Nanobody design against a DRTGG domain-containing protein

The target was a DRTGG domain-containing protein from Erysipelotrichaceae.

Target sequence: MRADEITGAVHAVTLHTADAGWKEKEYSAAFATDLMSDALAMIQKSPESTVLITGLCNAQVLRTAEMLDVNLVIIVRGKHLSDLDLSIADEMNISLFSTDLTMYETCGILYEKGLHGI

Starting nanobody, numbered sequentially along the chain: EVQLVESGGGVVQPGGSLRLSCAASGSIGSINVMAWYRQAPGKQRELVALILSIGIIRSADSVKGRFTISRVNAKDTVYLQMNSLRPEDTALYYCYMMPDSPYSNAEYWGQGTLVTVSS

Computed backbone of the complex, before any changes:
């Protein structure tokens, strides 16, 4: 599933984008958690094609994505990072989006479209 | 305030070994992630290796088979055993620790210890 299909399906707004060509990147799995230790433990296969979905909205999300080599993050419930936290993302190759949907709604829509769990 | 204190850096010849250590100067509480980053001159900081409290390890491909990360939870201490060192491993090595709590966003960084690999 392409990044632009994923973000479009959940009506996400852009917070930060990776390199040019981020729209065409393909993703095969998603993982949803509010606990970054679980993301670090569970995302082991193909992190570069795994979407991280979280209600956590801070610098730890960005650090965790960097540590994993996860490059697409969707923040739920309409949350936005501060300008200071977004400046950290400039040093990372991460596409970061926000949706007004809840985590369950976001997961449900993407799962129904064929983006399954890790 | 908690501070991370690195030690074990130095100058070695190619093929040599060093062991880095890092300890917290106070109580951080429950620490889930301990890691080492490095920054070579003119380059961006990069993850070298991490270790979770449950023992899961991730390492950069460039150091796999040569570097081993380990931790002692009771001492809030992390180690990096560096073997078969190469000139491209020359960098400032930073200790990093992250507690795991839905109520805390804390990140702890050390000041860095210099590793120089040269003939």
């Amino acid at each position: 599933m392409r990044a632009d299909e994923i973000t479009g399906a959940v009506h996400a707004v852009t917070l930060h984008t990776a390199d040019a060509g981020w729209k065409e990147k393909e993703y095969s799995a998603a993982f949803a958690t509010d606990l970054m230790s679980d993301a670090l433990a569970m995302i082991q296969k193909s992190p570069e094609s795994t979407v991280l979905i979280t209600g956590l909205c801070n610098a730890q999300v960005l650090r965790t994505a960097e540590m994993l080599d996860v490059n697409l993050v969707i923040i739920v419930r309409g949350k936005h990072l501060s300008d200071l936290d977004l400046s950290i993302a400039d040093e990372m190759n991460i596409s970061l989006f926000s949706t007004d949907l809840t985590m369950y709604e976001t997961c449900g829509i993407l799962y129904e479209k064929g983006l399954h769990g890790i | 305030e908690v501070q991370l204190v690195e030690s074990g850096g130095g100058v070695v010849q190619p093929g040599g070994s060093l062991r880095l250590s890092c300890a917290a100067s106070g109580s951080i509480g429950s620490i889930n992630v301990m890691a080492w980053y490095r920054q070579a001159p003119g380059k961006q900081r990069e993850l070298v290796a991490l270790i979770l409290s449950i023992g899961i390890i991730r390492s950069a491909d460039s150091v796999k088979g040569r570097f081993t990360i380990s931790r002692v939870n009771a001492k809030d201490t992390v180690y990096l055993q560096m073997n078969s060192l190469r000139p491209e491993d020359t960098a400032l090595y930073y200790c990093y620790m992250m507690p795991d709590s839905p109520y805390s966003n804390a990140e702890y960084w050390g000041q860095g210890t210099l590793v120089t690999v040269s003939s």

All structures and binding effects described here were computational estimates, untested by experiment.

Introducing P99->T in the binder's CDR3 gave a decline in predicted binding. Proline had grazed target Q60, while threonine made no lasting contact. Further along the loop, binder N105 lost its hydrogen bond to target N58, and binder A106 lost its backbone bond to Q60. The rigid proline ring may have been holding the loop in shape. The starting sequence remained the baseline.

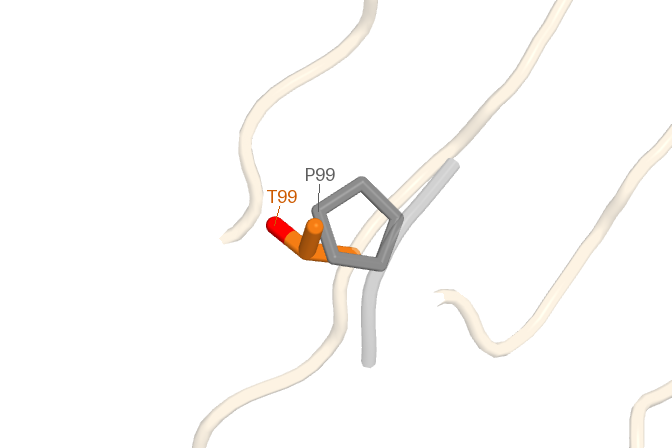
P99->T, with the old side chain gray and the new one orange; target residues, blue in these close-ups, are too distant to appear here. Only one of the repeated predictions is pictured each time, with dashes for its possible hydrogen bonds; the description keeps to bonds found in a majority of the models.

The S104->N design, also changed in CDR3, was judged better than the baseline in predicted binding. Serine had only brushed target Q60, whereas asparagine hydrogen-bonded to it through the backbone. Since asparagine readily adopts turn conformations, it may have helped by positioning the main chain. This design became the baseline.

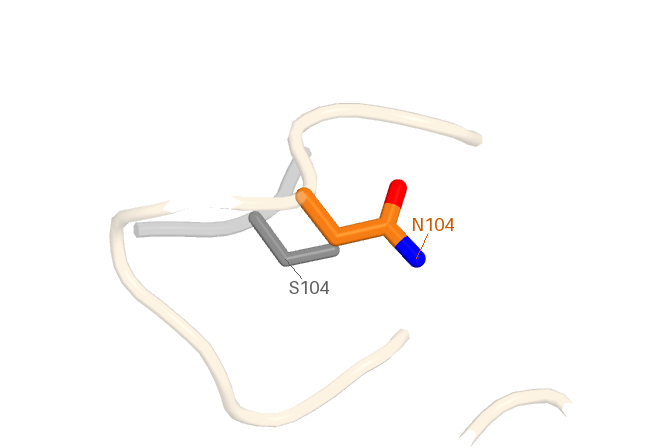
S104->N, with no target residue near enough to be drawn.

With P99->A, the modeled interaction suffered greatly. Alanine gained a backbone hydrogen bond to target Q60, but binder N104 and A106 lost theirs, and binder N105 came away from target N58. A local gain apparently could not make up for disturbing the rest of the loop, and proline stayed.

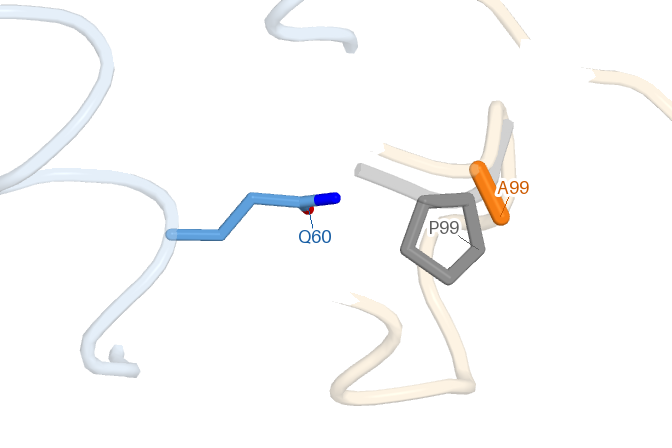
P99->A beside target Q60.

Carrying L52->I in CDR2, the binder was predicted to bind less well than the baseline. Both side chains rested against target L40 and A41, but binder M98 lost contact with target R63. Isoleucine branches closer to the backbone, which may have altered how the binder sat on this hydrophobic patch. Leucine was retained.

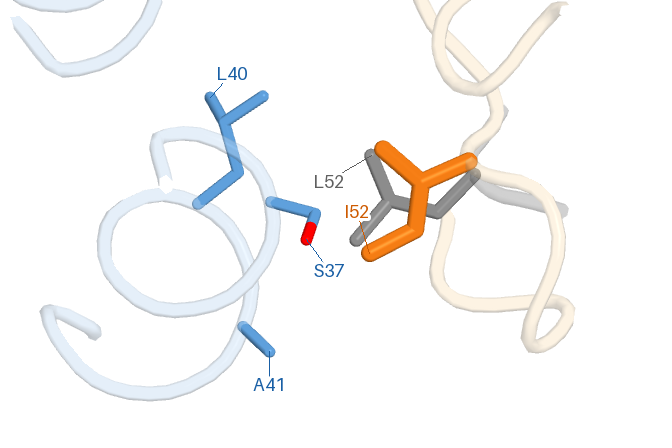
L52->I with target S37, L40 and A41.

Introducing S30->R in CDR1 together with P99->T produced a large decline in predicted binding. Neither serine nor arginine at 30 engaged the target consistently, and threonine, like proline, only grazed target Q60. Binder M98 lost target R63, and binder N104 lost its backbone bond to Q60. P99->T had already been unfavorable alone on the starting sequence, but the arginine's share was unknown. Neither change was kept.

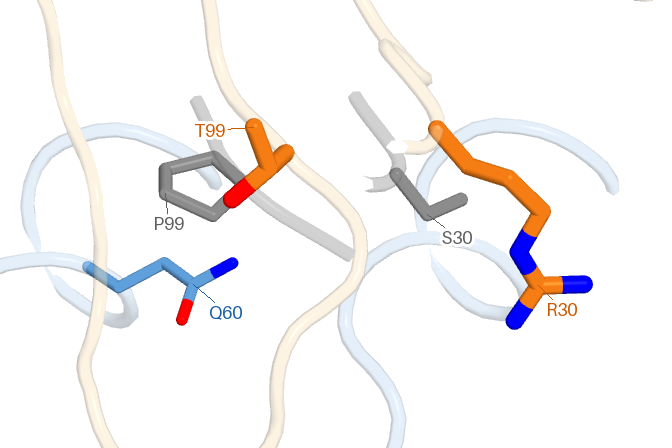
The S30->R and P99->T design, with target Q60.

The M98->E design in CDR3 was judged far worse in predicted binding. Methionine had lain against target Q60 and R63, and with glutamate the binder could not be placed reliably. A nearby arginine might seem to invite an acid, but this position probably needed nonpolar contact and could not offset the cost of burying a charge. The change was dropped.

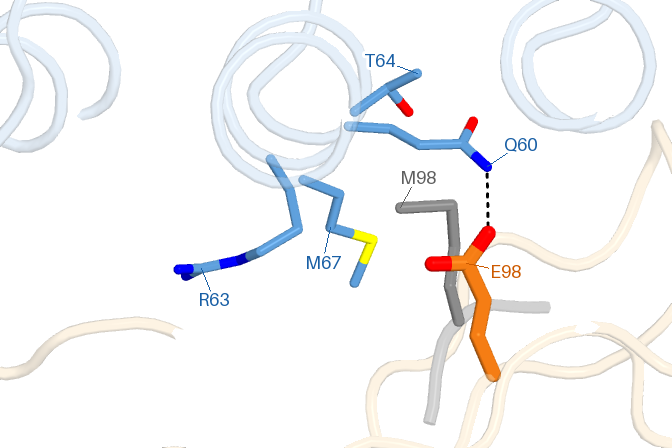
M98->E with target Q60, R63, T64 and M67.

The modeled interaction suffered with N32->Y in CDR1. Tyrosine kept asparagine's contact with target S37 and added a hydrogen bond to its backbone, while binder P102 gained contact with target L35. However, binder M98 lost target R63. The bulky ring may have gained its contacts at the expense of fit elsewhere, and the baseline stood.

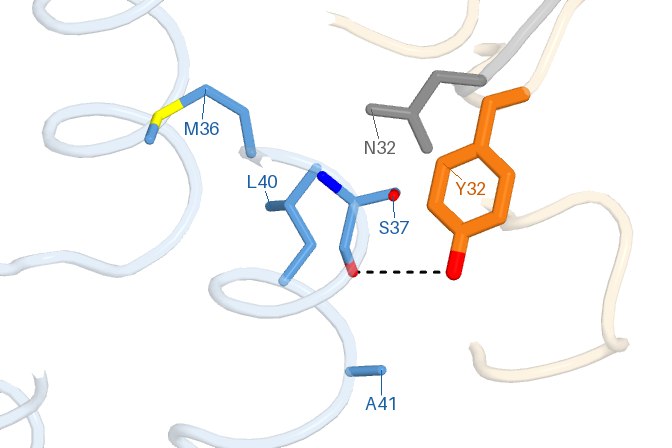
N32->Y with target M36, S37, L40 and A41.

Carrying M98->N, the binder was severely impaired in predicted binding. The shorter, polar side chain only skimmed target M36 and Q60 and no longer reached R63. Binder V33, Q44 and L50 found new contacts with target S37, E91 and L40, respectively. But V33 left target M67, binder Y37 lost its hydrogen bond to target E66, and binder N104 lost its backbone bond to Q60. Removing methionine's bulk seemed to shift the whole interface, so it was kept.

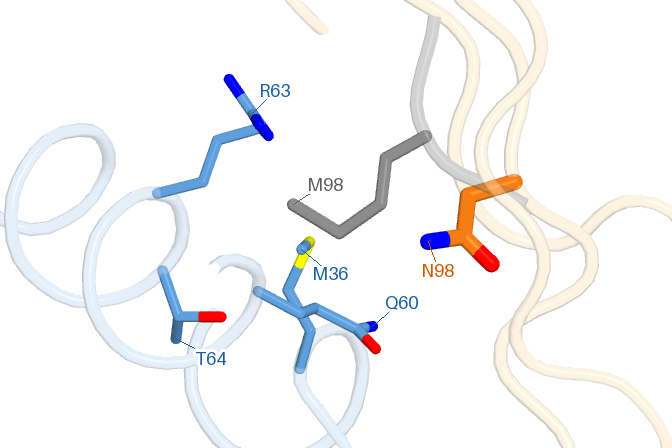
M98->N with target M36, Q60, R63 and T64.

Introducing E107->I in CDR3 caused a steep fall in predicted binding. Glutamate had touched target A59 and formed a salt bridge with target R63, and the isoleucine design had no dependable bound arrangement. Losing the acid plausibly left R63 uncompensated near the binder's positively charged R45. Glutamate stayed.

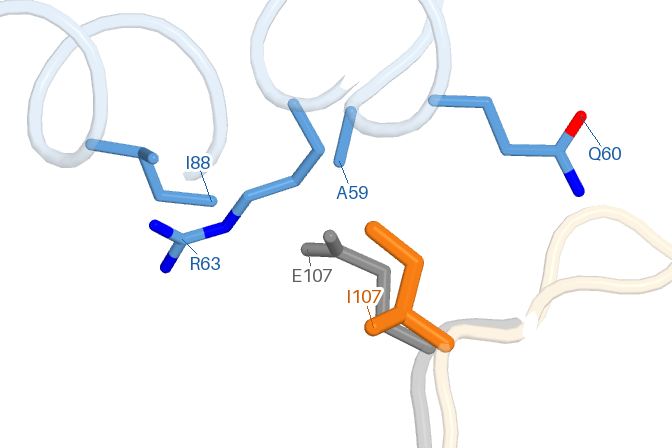
E107->I with target A59, Q60, R63 and I88.

The design combining N32->S in CDR1 and D100->E in CDR3 was judged better in predicted binding. Serine touched target S37 more lightly than asparagine had. Glutamate kept aspartate's faint contact with S37 and also brushed target L35, while binder V33 gained contact with target L40. A smaller residue at 32 may have let its neighbor approach, or the longer acid may have fitted better, but neither change was tested alone. Both entered the baseline.

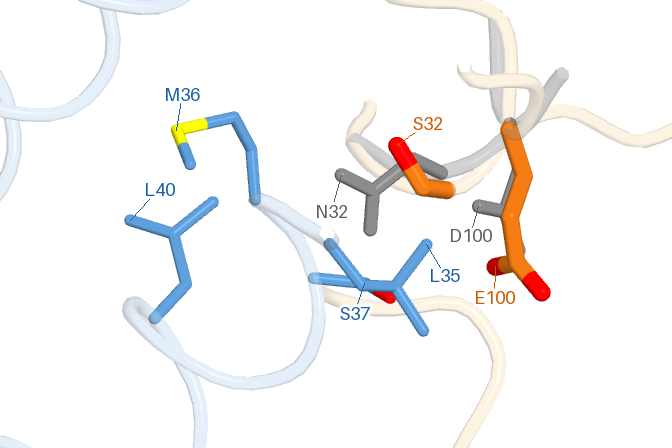
N32->S and D100->E with target L35, M36, S37 and L40.

With L52->Y, the modeled interaction suffered badly. Tyrosine still lay against target L40 and A41, but binder M98 lost target R63, as it had with isoleucine at 52. The contacts did not explain the size of the decline, though this patch seemed sensitive to side-chain shape. Leucine remained.

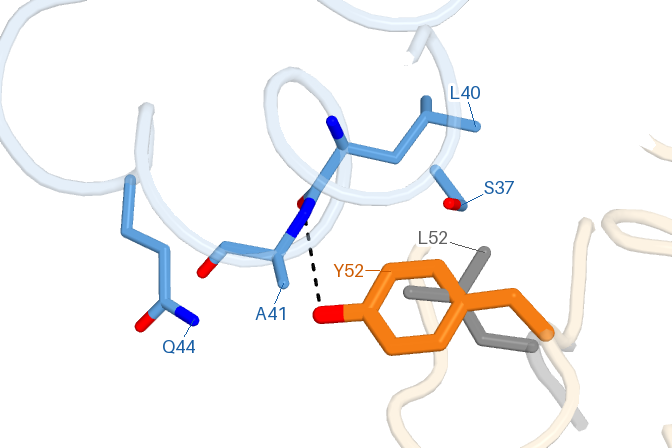
L52->Y with target S37, L40, A41 and Q44.

Carrying L52->T and P99->F, the binder fell far below the baseline in predicted binding. Threonine kept target L40 but lost A41, and phenylalanine made a backbone hydrogen bond to target Q60. Binder R58 and E100 gained bonds to the backbone of target L68 and M36, respectively, and E100 settled against L35. Against that, binder V33 lost target L40, N104 lost its backbone bond to Q60, and E107 lost A59. Both positions had been sensitive before, so either change could have contributed. Both were discarded.

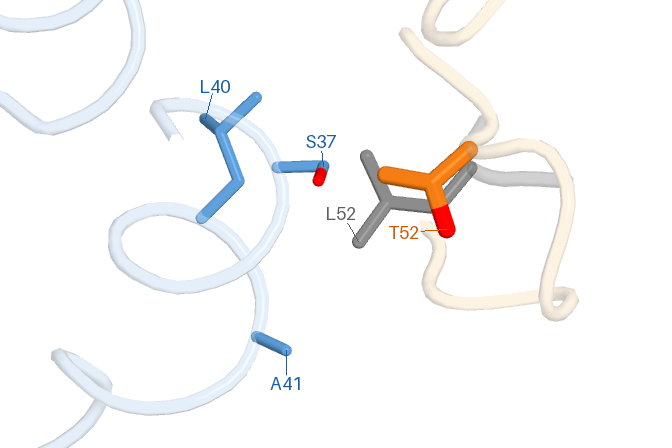
L52->T with target S37, L40 and A41.

Introducing A106->G in CDR3 improved predicted binding. The backbone hydrogen bond from this position to target Q60 survived, and binder S101 gained a hydrogen bond to target N58. Removing the methyl group may have given the loop the room or flexibility to settle closer. This design became the baseline.

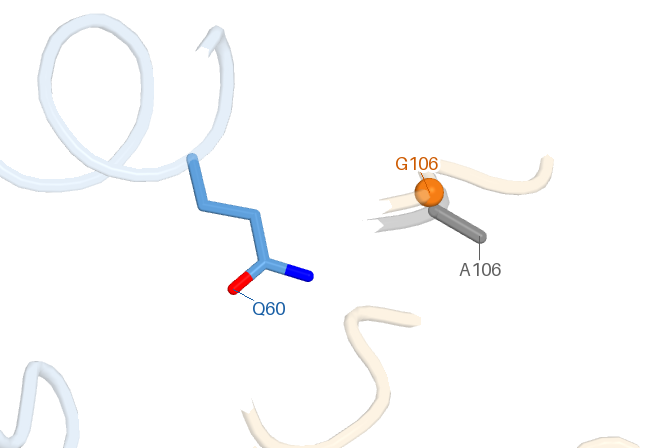
A106->G beside target Q60.

The design with Y96->E and G106->R, both in CDR3, was judged far worse in predicted binding. Tyrosine had covered target R63 and M67, while glutamate touched only R63 and formed no salt bridge. Binder Y37 also lost its contact with M67, although binder E100 gained a hydrogen bond to target S37. Arginine preserved glycine's backbone bond to Q60. Reduced cover of M67 was a plausible cause, but the two changes were not separated, and neither was kept.

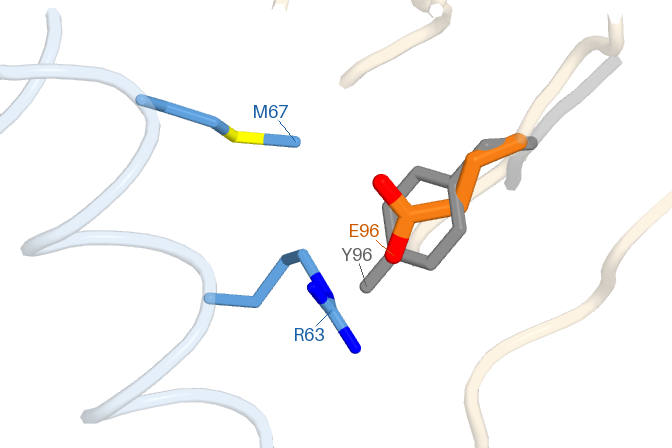
Y96->E with target R63 and M67.

The modeled interaction suffered heavily with L50->K in CDR2. Leucine had sat against target M67, and the lysine design yielded no trustworthy placement. A charged amine was probably a poor match for that nonpolar surface. The baseline was retained.

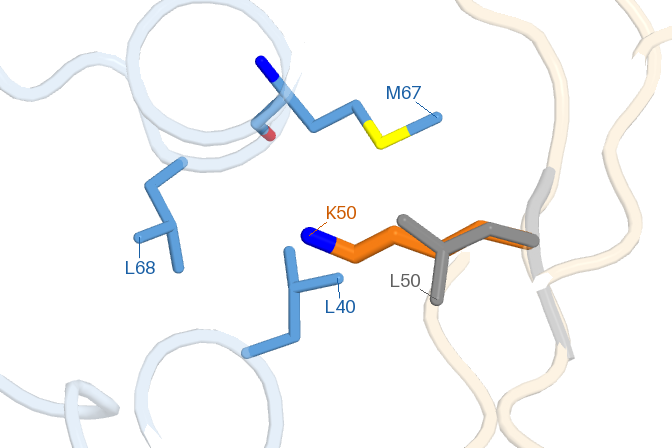
L50->K laid onto the earlier design's pose, with target L40, M67 and L68.

Carrying M98->I, the binder was strongly impaired in predicted binding. Isoleucine kept target Q60 but did not reach R63. Binder P99 lost a backbone hydrogen bond to Q60 that it made in the baseline, and binder S101 lost both its contact with target L56 and its bond to N58. Together with the glutamate and asparagine results, this suggested that the site needed methionine's long, flexible shape as well as its hydrophobicity. The change was not kept.

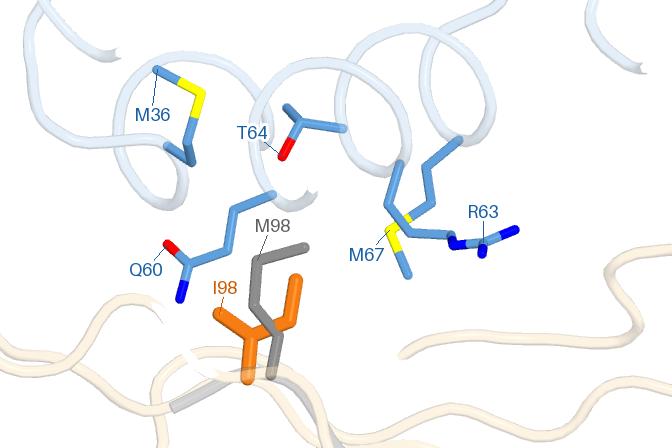
M98->I with target M36, Q60, R63, T64 and M67.

The best design overall carried N32->S, D100->E, S104->N and A106->G. Its predicted binding was far better than that of the starting nanobody, and its interface was modeled with confidence.

Final sequence: EVQLVESGGGVVQPGGSLRLSCAASGSIGSISVMAWYRQAPGKQRELVALILSIGIIRSADSVKGRFTISRVNAKDTVYLQMNSLRPEDTALYYCYMMPESPYNNGEYWGQGTLVTVSS

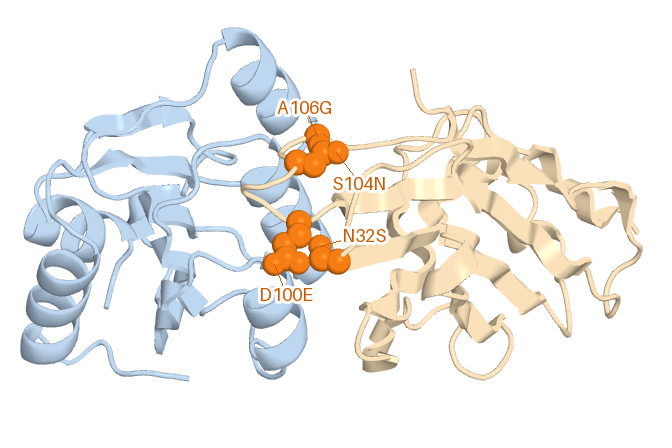
The final complex, with the target pale blue, the binder pale orange and the side chains that differ from the start as orange spheres.

The predictions favored nonpolar cover for the target's helical surface. Binder V33, Y37, L47, L50 and Y96 surrounded target M67, with Y37 also hydrogen-bonding to E66. Binder L52 lay against target L40 and A41, supported by V33 and I56, and leucine there outperformed both isoleucine and tyrosine. Target R63 was best served by an acid at binder 107, with Y96, M98 and W109 alongside it and methionine preferred at 98.

Around target N58 and Q60, the models favored a well-shaped CDR3 offering hydrogen bonds, many through its backbone. That meant proline at 99, serine at 101, asparagine at 104 and glycine at 106. Near target L35 and S37, they favored binder S32 and E100 as a pair. They argued against charge at binder 50 or 98, a bulky ring at 32 or 52, and replacing P99 or E107. A new hydrogen bond was not enough to improve predicted binding when it came at the cost of established contacts with target Q60 or R63.